Student: How does a binder grip a surface where greasy helical side chains sit among charged residues and exposed loop backbone? Our target is a response regulatory domain-containing protein from Chloroflexota.

Target sequence: MTRVFLADSQPDVRSAMRLLLKDLNMQVVGDAADWPTTLSQAFGTQPDLLVVDWDLIPHDTSLRELRATCPAAVVIVLISHLDARKQAALSAGADSFISKGDTPVRIAERLRAAAANIIQP

Starting nanobody sequence: QVQLVETGGGLVQPGGSLKLSCAASGSTGIIWAMGWYRQAPGKQRELVATMTILGSIKSEDSVKGRFTISRDNAKNTVYLQMNSLKPEDTAVYYCNAQEWSGVLTDYWGQGTQVTVSS

In silico complex, binder last:
Amino acid sequence: MTRVFLADSQPDVRSAMRLLLKDLNMQVVGDAADWPTTLSQAFGTQPDLLVVDWDLIPHDTSLRELRATCPAAVVIVLISHLDARKQAALSAGADSFISKGDTPVRIAERLRAAAANIIQP
Amino acid sequence: QVQLVETGGGLVQPGGSLKLSCAASGSTGIIWAMGWYRQAPGKQRELVATMTILGSIKSEDSVKGRFTISRDNAKNTVYLQMNSLKPEDTAVYYCNAQEWSGVLTDYWGQGTQVTVSS
Repeated sequence: MTRVFLADSQPDVRSAMRLLLKDLNMQVVGDAADWPTTLSQAFGTQPDLLVVDWDLIPHDTSLRELRATCPAAVVIVLISHLDARKQAALSAGADSFISKGDTPVRIAERLRAAAANIIQP
Repeated sequence: QVQLVETGGGLVQPGGSLKLSCAASGSTGIIWAMGWYRQAPGKQRELVATMTILGSIKSEDSVKGRFTISRDNAKNTVYLQMNSLKPEDTAVYYCNAQEWSGVLTDYWGQGTQVTVSS
């Protein structure tokens, strides 16, 4: 079962993502509303998949710090619909992206595709 | 089966404000998106604003800066704060909800009249 960590400042987004991930038979092992908590709790849980809101990531810090914390995890970045292409260029360390404006069908497809890229121990 | 109840319409002077409310009940799935459409006499129904459960907002250019959509996900309720109202905003305003249960299904309210007249 894919172990997922959620990071987004909006509790409604985290709650909605939990419902989608449950429907995909994925387990949410933790969540956070801020970047420092994301780093510490992702380290403690070592998830397979990190779903992180772009707006939580400090502008002058790339995904390198998160990568060092969870080197085996697939990293998905949540992006607003208007910034999708720009954010993809700026977040060179992410494995995949999800637009918050996408349909639930497309979000599910991208989550499944990301889970298929997880390196099994 | 989802049922939508709109409130808050009425008659207002140009430059005035109204707040529309729409509550969804009877859902067995996730109310993925909620929003507002409007239809003026002789015109096609058009999107005013919609908001997904993930907080993504889409709105028509003519209302940006004047209308604000908001949502209470726990109550499955969407609001439309309409400021700086113009005669051109006169229409029947319809609540829309999209329910996700493996497919997306659209539900519509009965509509509420908004009239902007001096």

Tutor: It has to cover nonpolar surface without stranding polar groups away from water. Here the target's helices present V13, A16, M17, L19, L20, P104, V105 and I107 near the charged D12, D23 and R112, while K100 through T103 form a loop. Numbering is sequential along each chain, with no antibody scheme. All structures and binding outcomes here are computed, with no experiment behind them. Each trial is compared with the baseline, the best design so far.

Student: The first mutation is L54E. The binder's L54, in CDR2, rests against the target's V13, M17 and K100. Is the predicted effect on affinity positive, negative, or null?

Tutor: Strongly negative, so the baseline stays. No reliable binding arrangement emerges. Burying a carboxylate beside V13 and M17 probably costs more than the nearby lysine can repay.

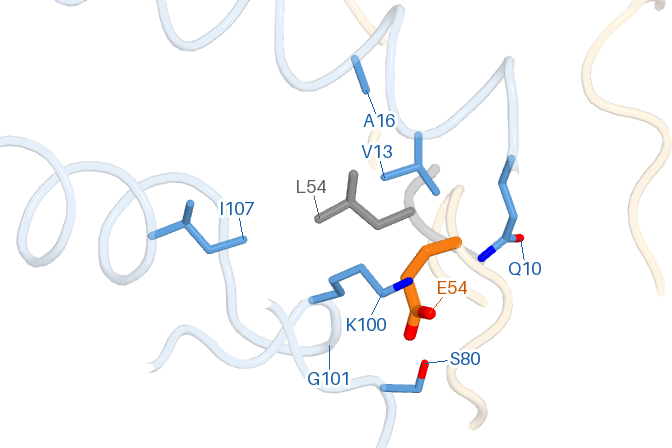
L54E near target V13, A16 and K100, with the old side chain gray, the new one orange and target residues blue. The close-ups each come from a single predicted structure, whose polar contacts are dashed; the text goes by what most predictions agree on, which may be fewer bonds.

Student: In CDR3, W100 touches the target's P104 and V105. What's the predicted binding outcome of W100Y?

Tutor: An improvement, and Y100 enters the baseline. It keeps P104 but loses V105, while the binder's L104 gains target T103. The smaller ring may let CDR3 settle more closely.

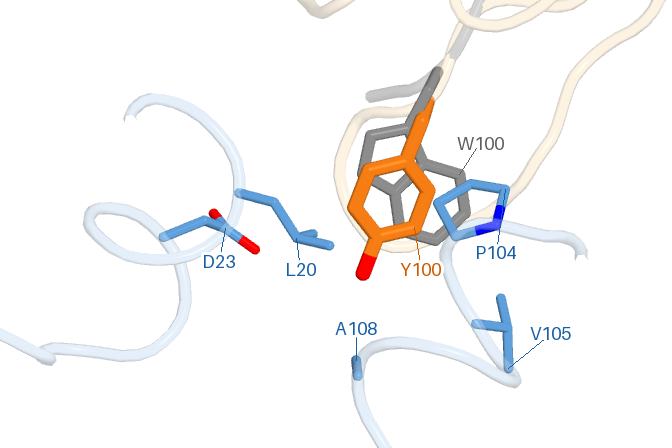
W100Y with target L20, D23, P104 and V105.

Student: W32, in CDR1, lies against target L20, P104 and I107 and hydrogen-bonds to the D102 backbone. What would you expect W32F to do to binding strength?

Tutor: Probably weaken it, so W32 stays. F32 touches T103, P104 and I107 but loses L20 and the hydrogen bond. The binder's I30 picks up L20, while its L104 loses T103. Phenylalanine may be too short to span this patch.

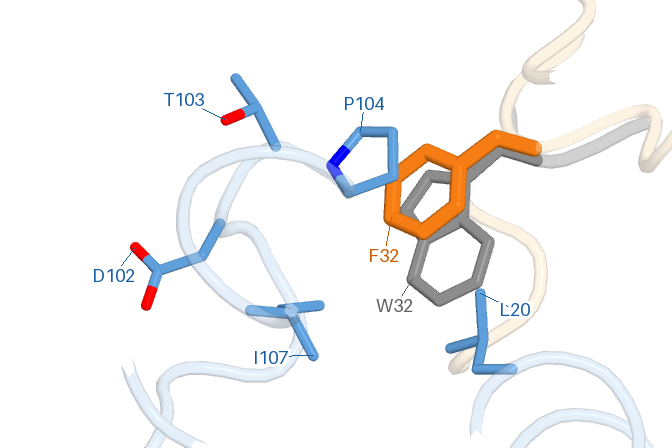
W32F with target L20, D102, P104 and I107.

Student: The binder's G102, in CDR3, only grazes target V105. Is the predicted effect of G102F positive, negative, or null?

Tutor: Negative, and glycine stays. The ring finds no lasting contact, and W32 loses target L20. The loop may need glycine's flexibility.

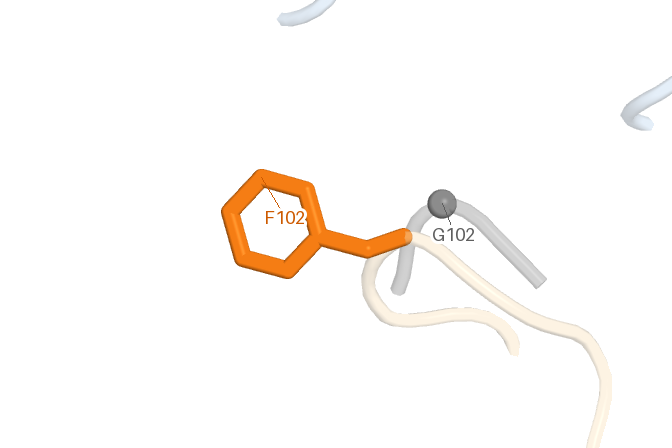
G102F, with no target residue close enough to be drawn.

Student: T52, in CDR2, hydrogen-bonds to the target's K100 backbone and touches G101. What's the modelled outcome of T52N?

Tutor: An improvement, so N52 joins Y100 in the baseline. It keeps the backbone bond without touching G101. Elsewhere, W32 loses its bond to D102 and the binder's S56 leaves K100. The amide may offer better bonding geometry, but the contacts don't explain the gain.

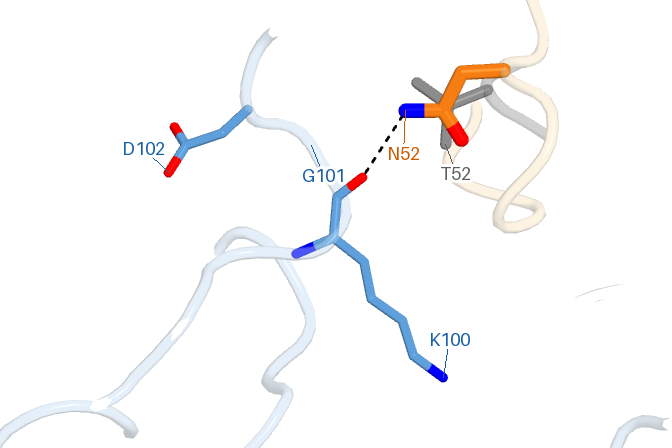
T52N beside target K100, G101 and D102.

Student: In this baseline, Y100 touches target L20, P104 and V105. What would you expect from Y100R?

Tutor: Probably much weaker binding, so tyrosine stays. R100 forms a salt bridge with target D23 and keeps P104, but loses L20 and V105 and sits near the target's positive R112. Lost packing and repulsion likely outweigh the ion pair.

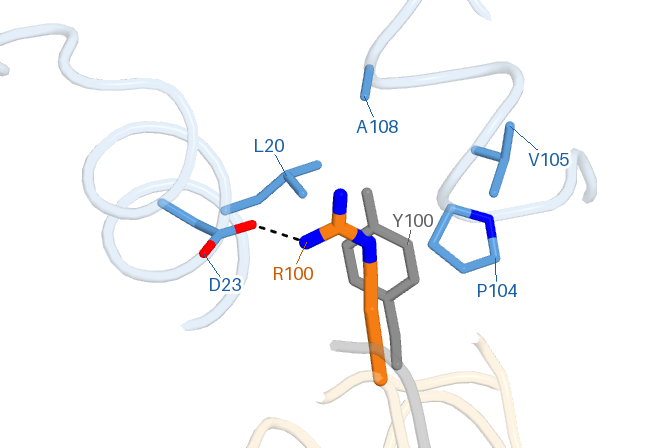
Y100R with target L20, D23, P104 and V105.

Student: W32 still covers target L20, P104 and I107. Is the predicted effect of W32A positive, negative, or null?

Tutor: Strongly negative, and it is dropped. A32 reaches only P104. I30 picks up L20, but a methyl group presumably leaves much of the ring's space empty.

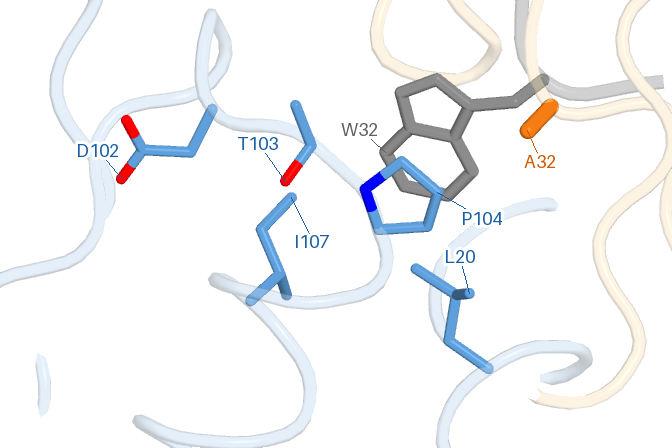
W32A with target L20, P104 and I107.

Student: L54I swaps in an isomer where leucine meets target V13, M17 and K100. What's the predicted binding outcome?

Tutor: A reduction, so leucine remains. I54 holds V13 and K100 but misses M17, and new hydrogen bonds from binder N73 to target D12 and from Y100 to target D23 don't compensate. Branching next to the backbone probably puts the bulk in the wrong place.

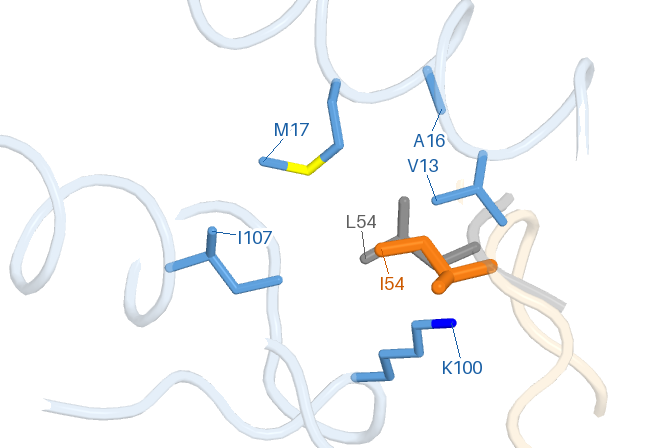
L54I with target V13, M17 and K100.

Student: G29, in CDR1, has no lasting contact with the target. What would you expect G29Y to do to binding, if anything?

Tutor: Probably nothing, and the baseline is unchanged. Tyrosine finds no stable contact either, so it likely stays in solvent.

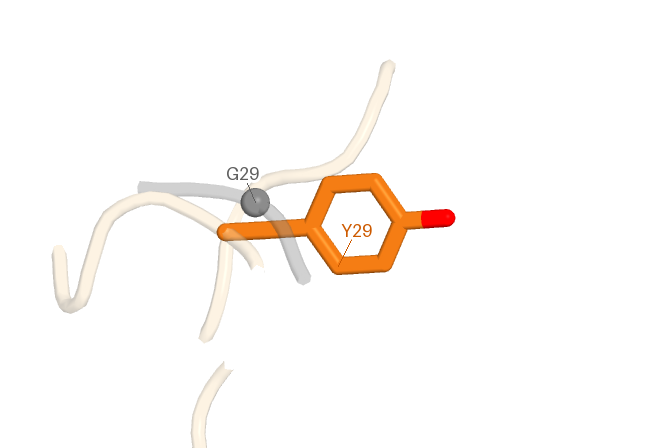
G29Y, with no target residue within drawing range.

Student: L54V shortens the side chain that meets target V13, M17 and K100. Is the predicted effect positive, negative, or null?

Tutor: Strongly negative, so we keep L54. Valine retains V13 and K100, and the N73 bond to D12 reappears, but M17 is lost again. It branches like isoleucine with one carbon fewer, which may explain the larger penalty.

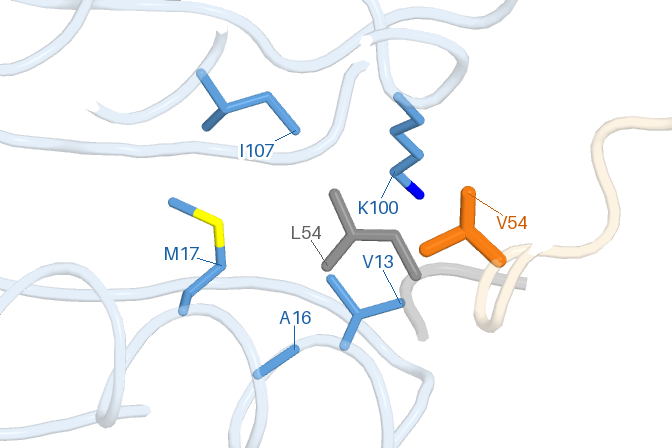
L54V with target V13, M17 and K100.

Student: L54G removes that side chain from between V13, M17 and K100 altogether. What's the computed outcome?

Tutor: A large reduction, and the baseline holds. G54 merely brushes target S80 and K100. The nanobody shifts, bringing I30 and W32 onto target A16 and Y100 onto L19. This suggests that leucine helps fix the binder's orientation.

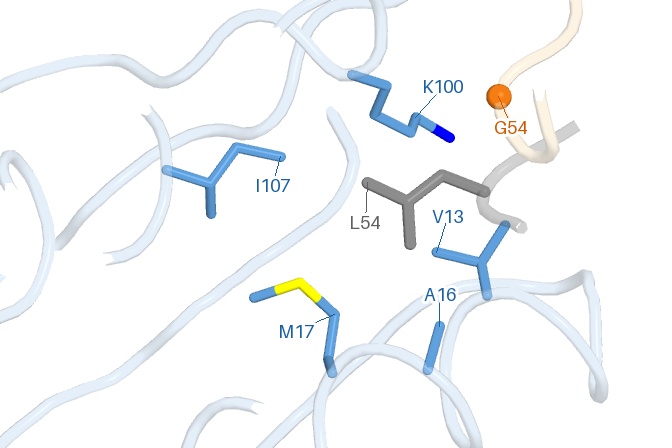
L54G with target V13, A16, M17 and K100.

Student: What would you expect from W32Y, given tryptophan's contacts with target L20, P104 and I107?

Tutor: Probably no real change in binding, so W32 stays. Y32 touches L20, T103 and P104 and hydrogen-bonds to the D102 backbone, but gives up I107. Meanwhile L54 loses V13 and Y100 loses L20. Gains and losses seem to balance. Unlike phenylalanine or alanine, tyrosine retains L20, and its hydroxyl offers a polar contact.

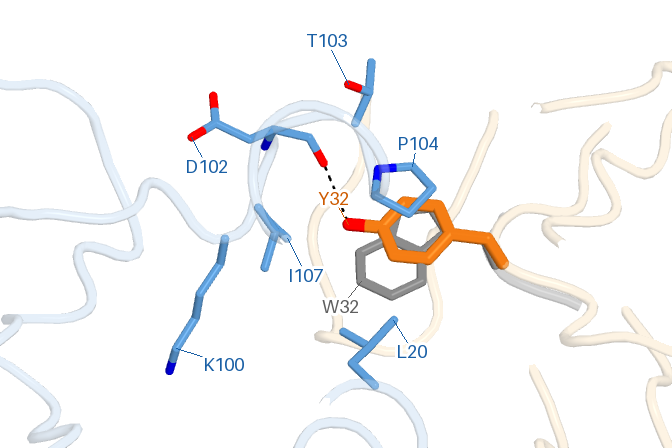
W32Y with target L20, D102, T103, P104 and I107.

Student: I53, in CDR2, sits against target A16. Is the predicted effect of I53L positive, negative, or null?

Tutor: Positive, and L53 joins N52 and Y100 in the baseline. It touches the same A16, so the contacts leave the gain unexplained. Leucine's shape may suit the helix surface or its own loop better.

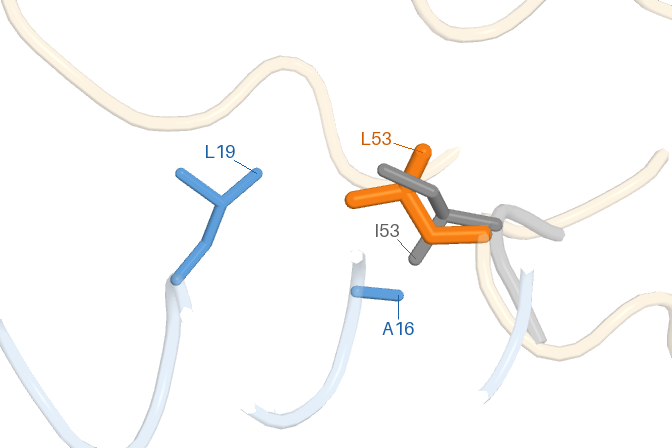
I53L beside target A16 and L19.

Student: G29 still makes no steady contact. What's the predicted binding outcome of G29S?

Tutor: No meaningful shift, so glycine stays. Serine also fails to engage the target. With a small and a large replacement both tolerated, this position seems to lie outside the interface.

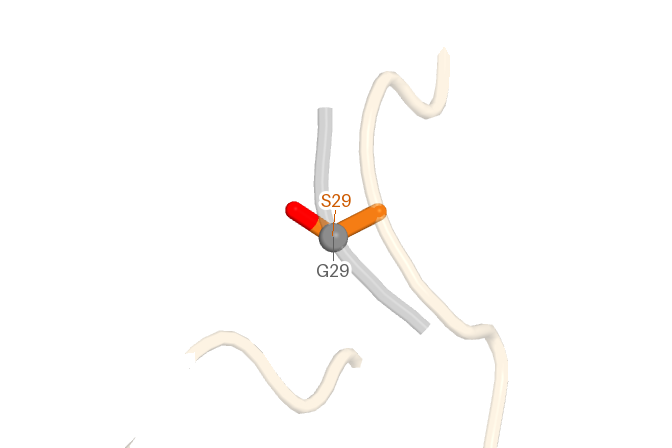
G29S, with no target residue near enough to show.

Student: N52 hydrogen-bonds to the target's K100 backbone. What would you expect N52Y to do to binding strength?

Tutor: Probably weaken it greatly, so N52 remains. The complex has no dependable predicted arrangement. Threonine and asparagine both fit against this loop, whereas a bulky ring likely crowds it and cannot make the same bond.

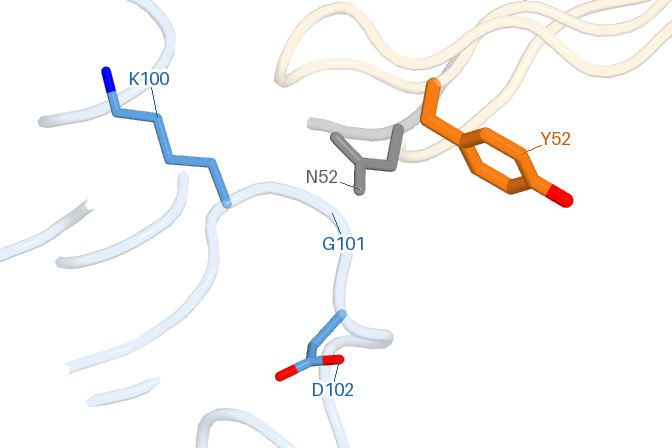
N52Y beside target K100, G101 and D102.

Student: Y100L puts an aliphatic side chain where the ring touches target L20, P104 and V105. Is the predicted effect positive, negative, or null?

Tutor: Strongly negative, and Y100 stays. L100 keeps only P104, and the binder's L104 loses target T103. Greasiness alone seems insufficient. Both aromatic residues fare better here than leucine or arginine, which suggests that a flat ring matters, with tyrosine the better size.

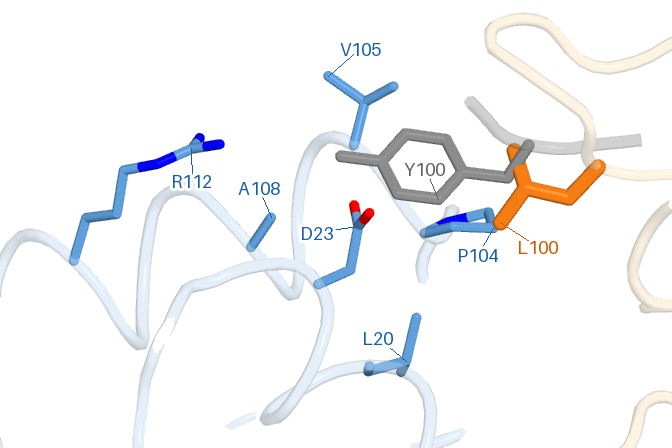
Y100L with target L20, P104, V105 and R112.

Student: Which design comes out best overall?

Tutor: The one carrying T52N+I53L+W100Y. It is predicted to bind far better than the starting nanobody, and its interface is modelled with confidence.

Final sequence: QVQLVETGGGLVQPGGSLKLSCAASGSTGIIWAMGWYRQAPGKQRELVATMNLLGSIKSEDSVKGRFTISRDNAKNTVYLQMNSLKPEDTAVYYCNAQEYSGVLTDYWGQGTQVTVSS

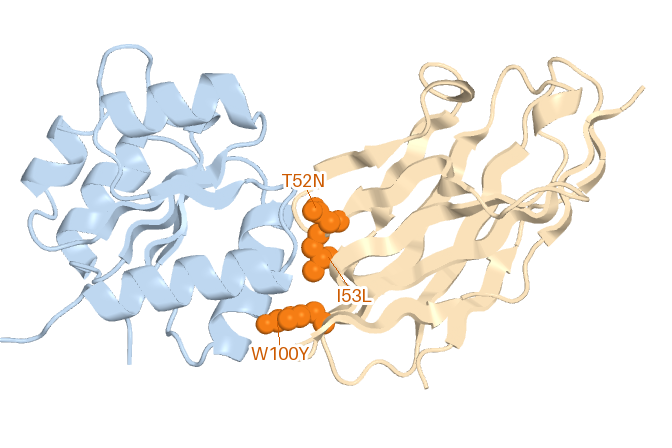
The whole final complex, with the target pale blue, the binder pale orange and the side chains that differ from the start as orange spheres.

Student: So what does this target want from a binder?

Tutor: The predictions favor well-fitted nonpolar packing with a compact polar contact to the loop. Binder position 54 wants leucine, which reaches V13, M17 and K100 together. Position 32 wants a large aromatic that reaches L20, either tryptophan or tyrosine. Position 100 favors tyrosine over L20, P104 and V105. Position 52 favors asparagine bonded to the K100 backbone, and position 53 leucine against A16. The binder's I30 on L19 and L104 on T103 and P104 complete the interface, though neither is varied here.

The predictions argue against glutamate or smaller and beta-branched residues at 54, phenylalanine or alanine at 32, arginine or leucine at 100, and bulky rings at 52 or 102. Neither change at 29 offers a benefit. In these models, a new salt bridge or hydrogen bond can leave a design worse off when it comes with lost packing.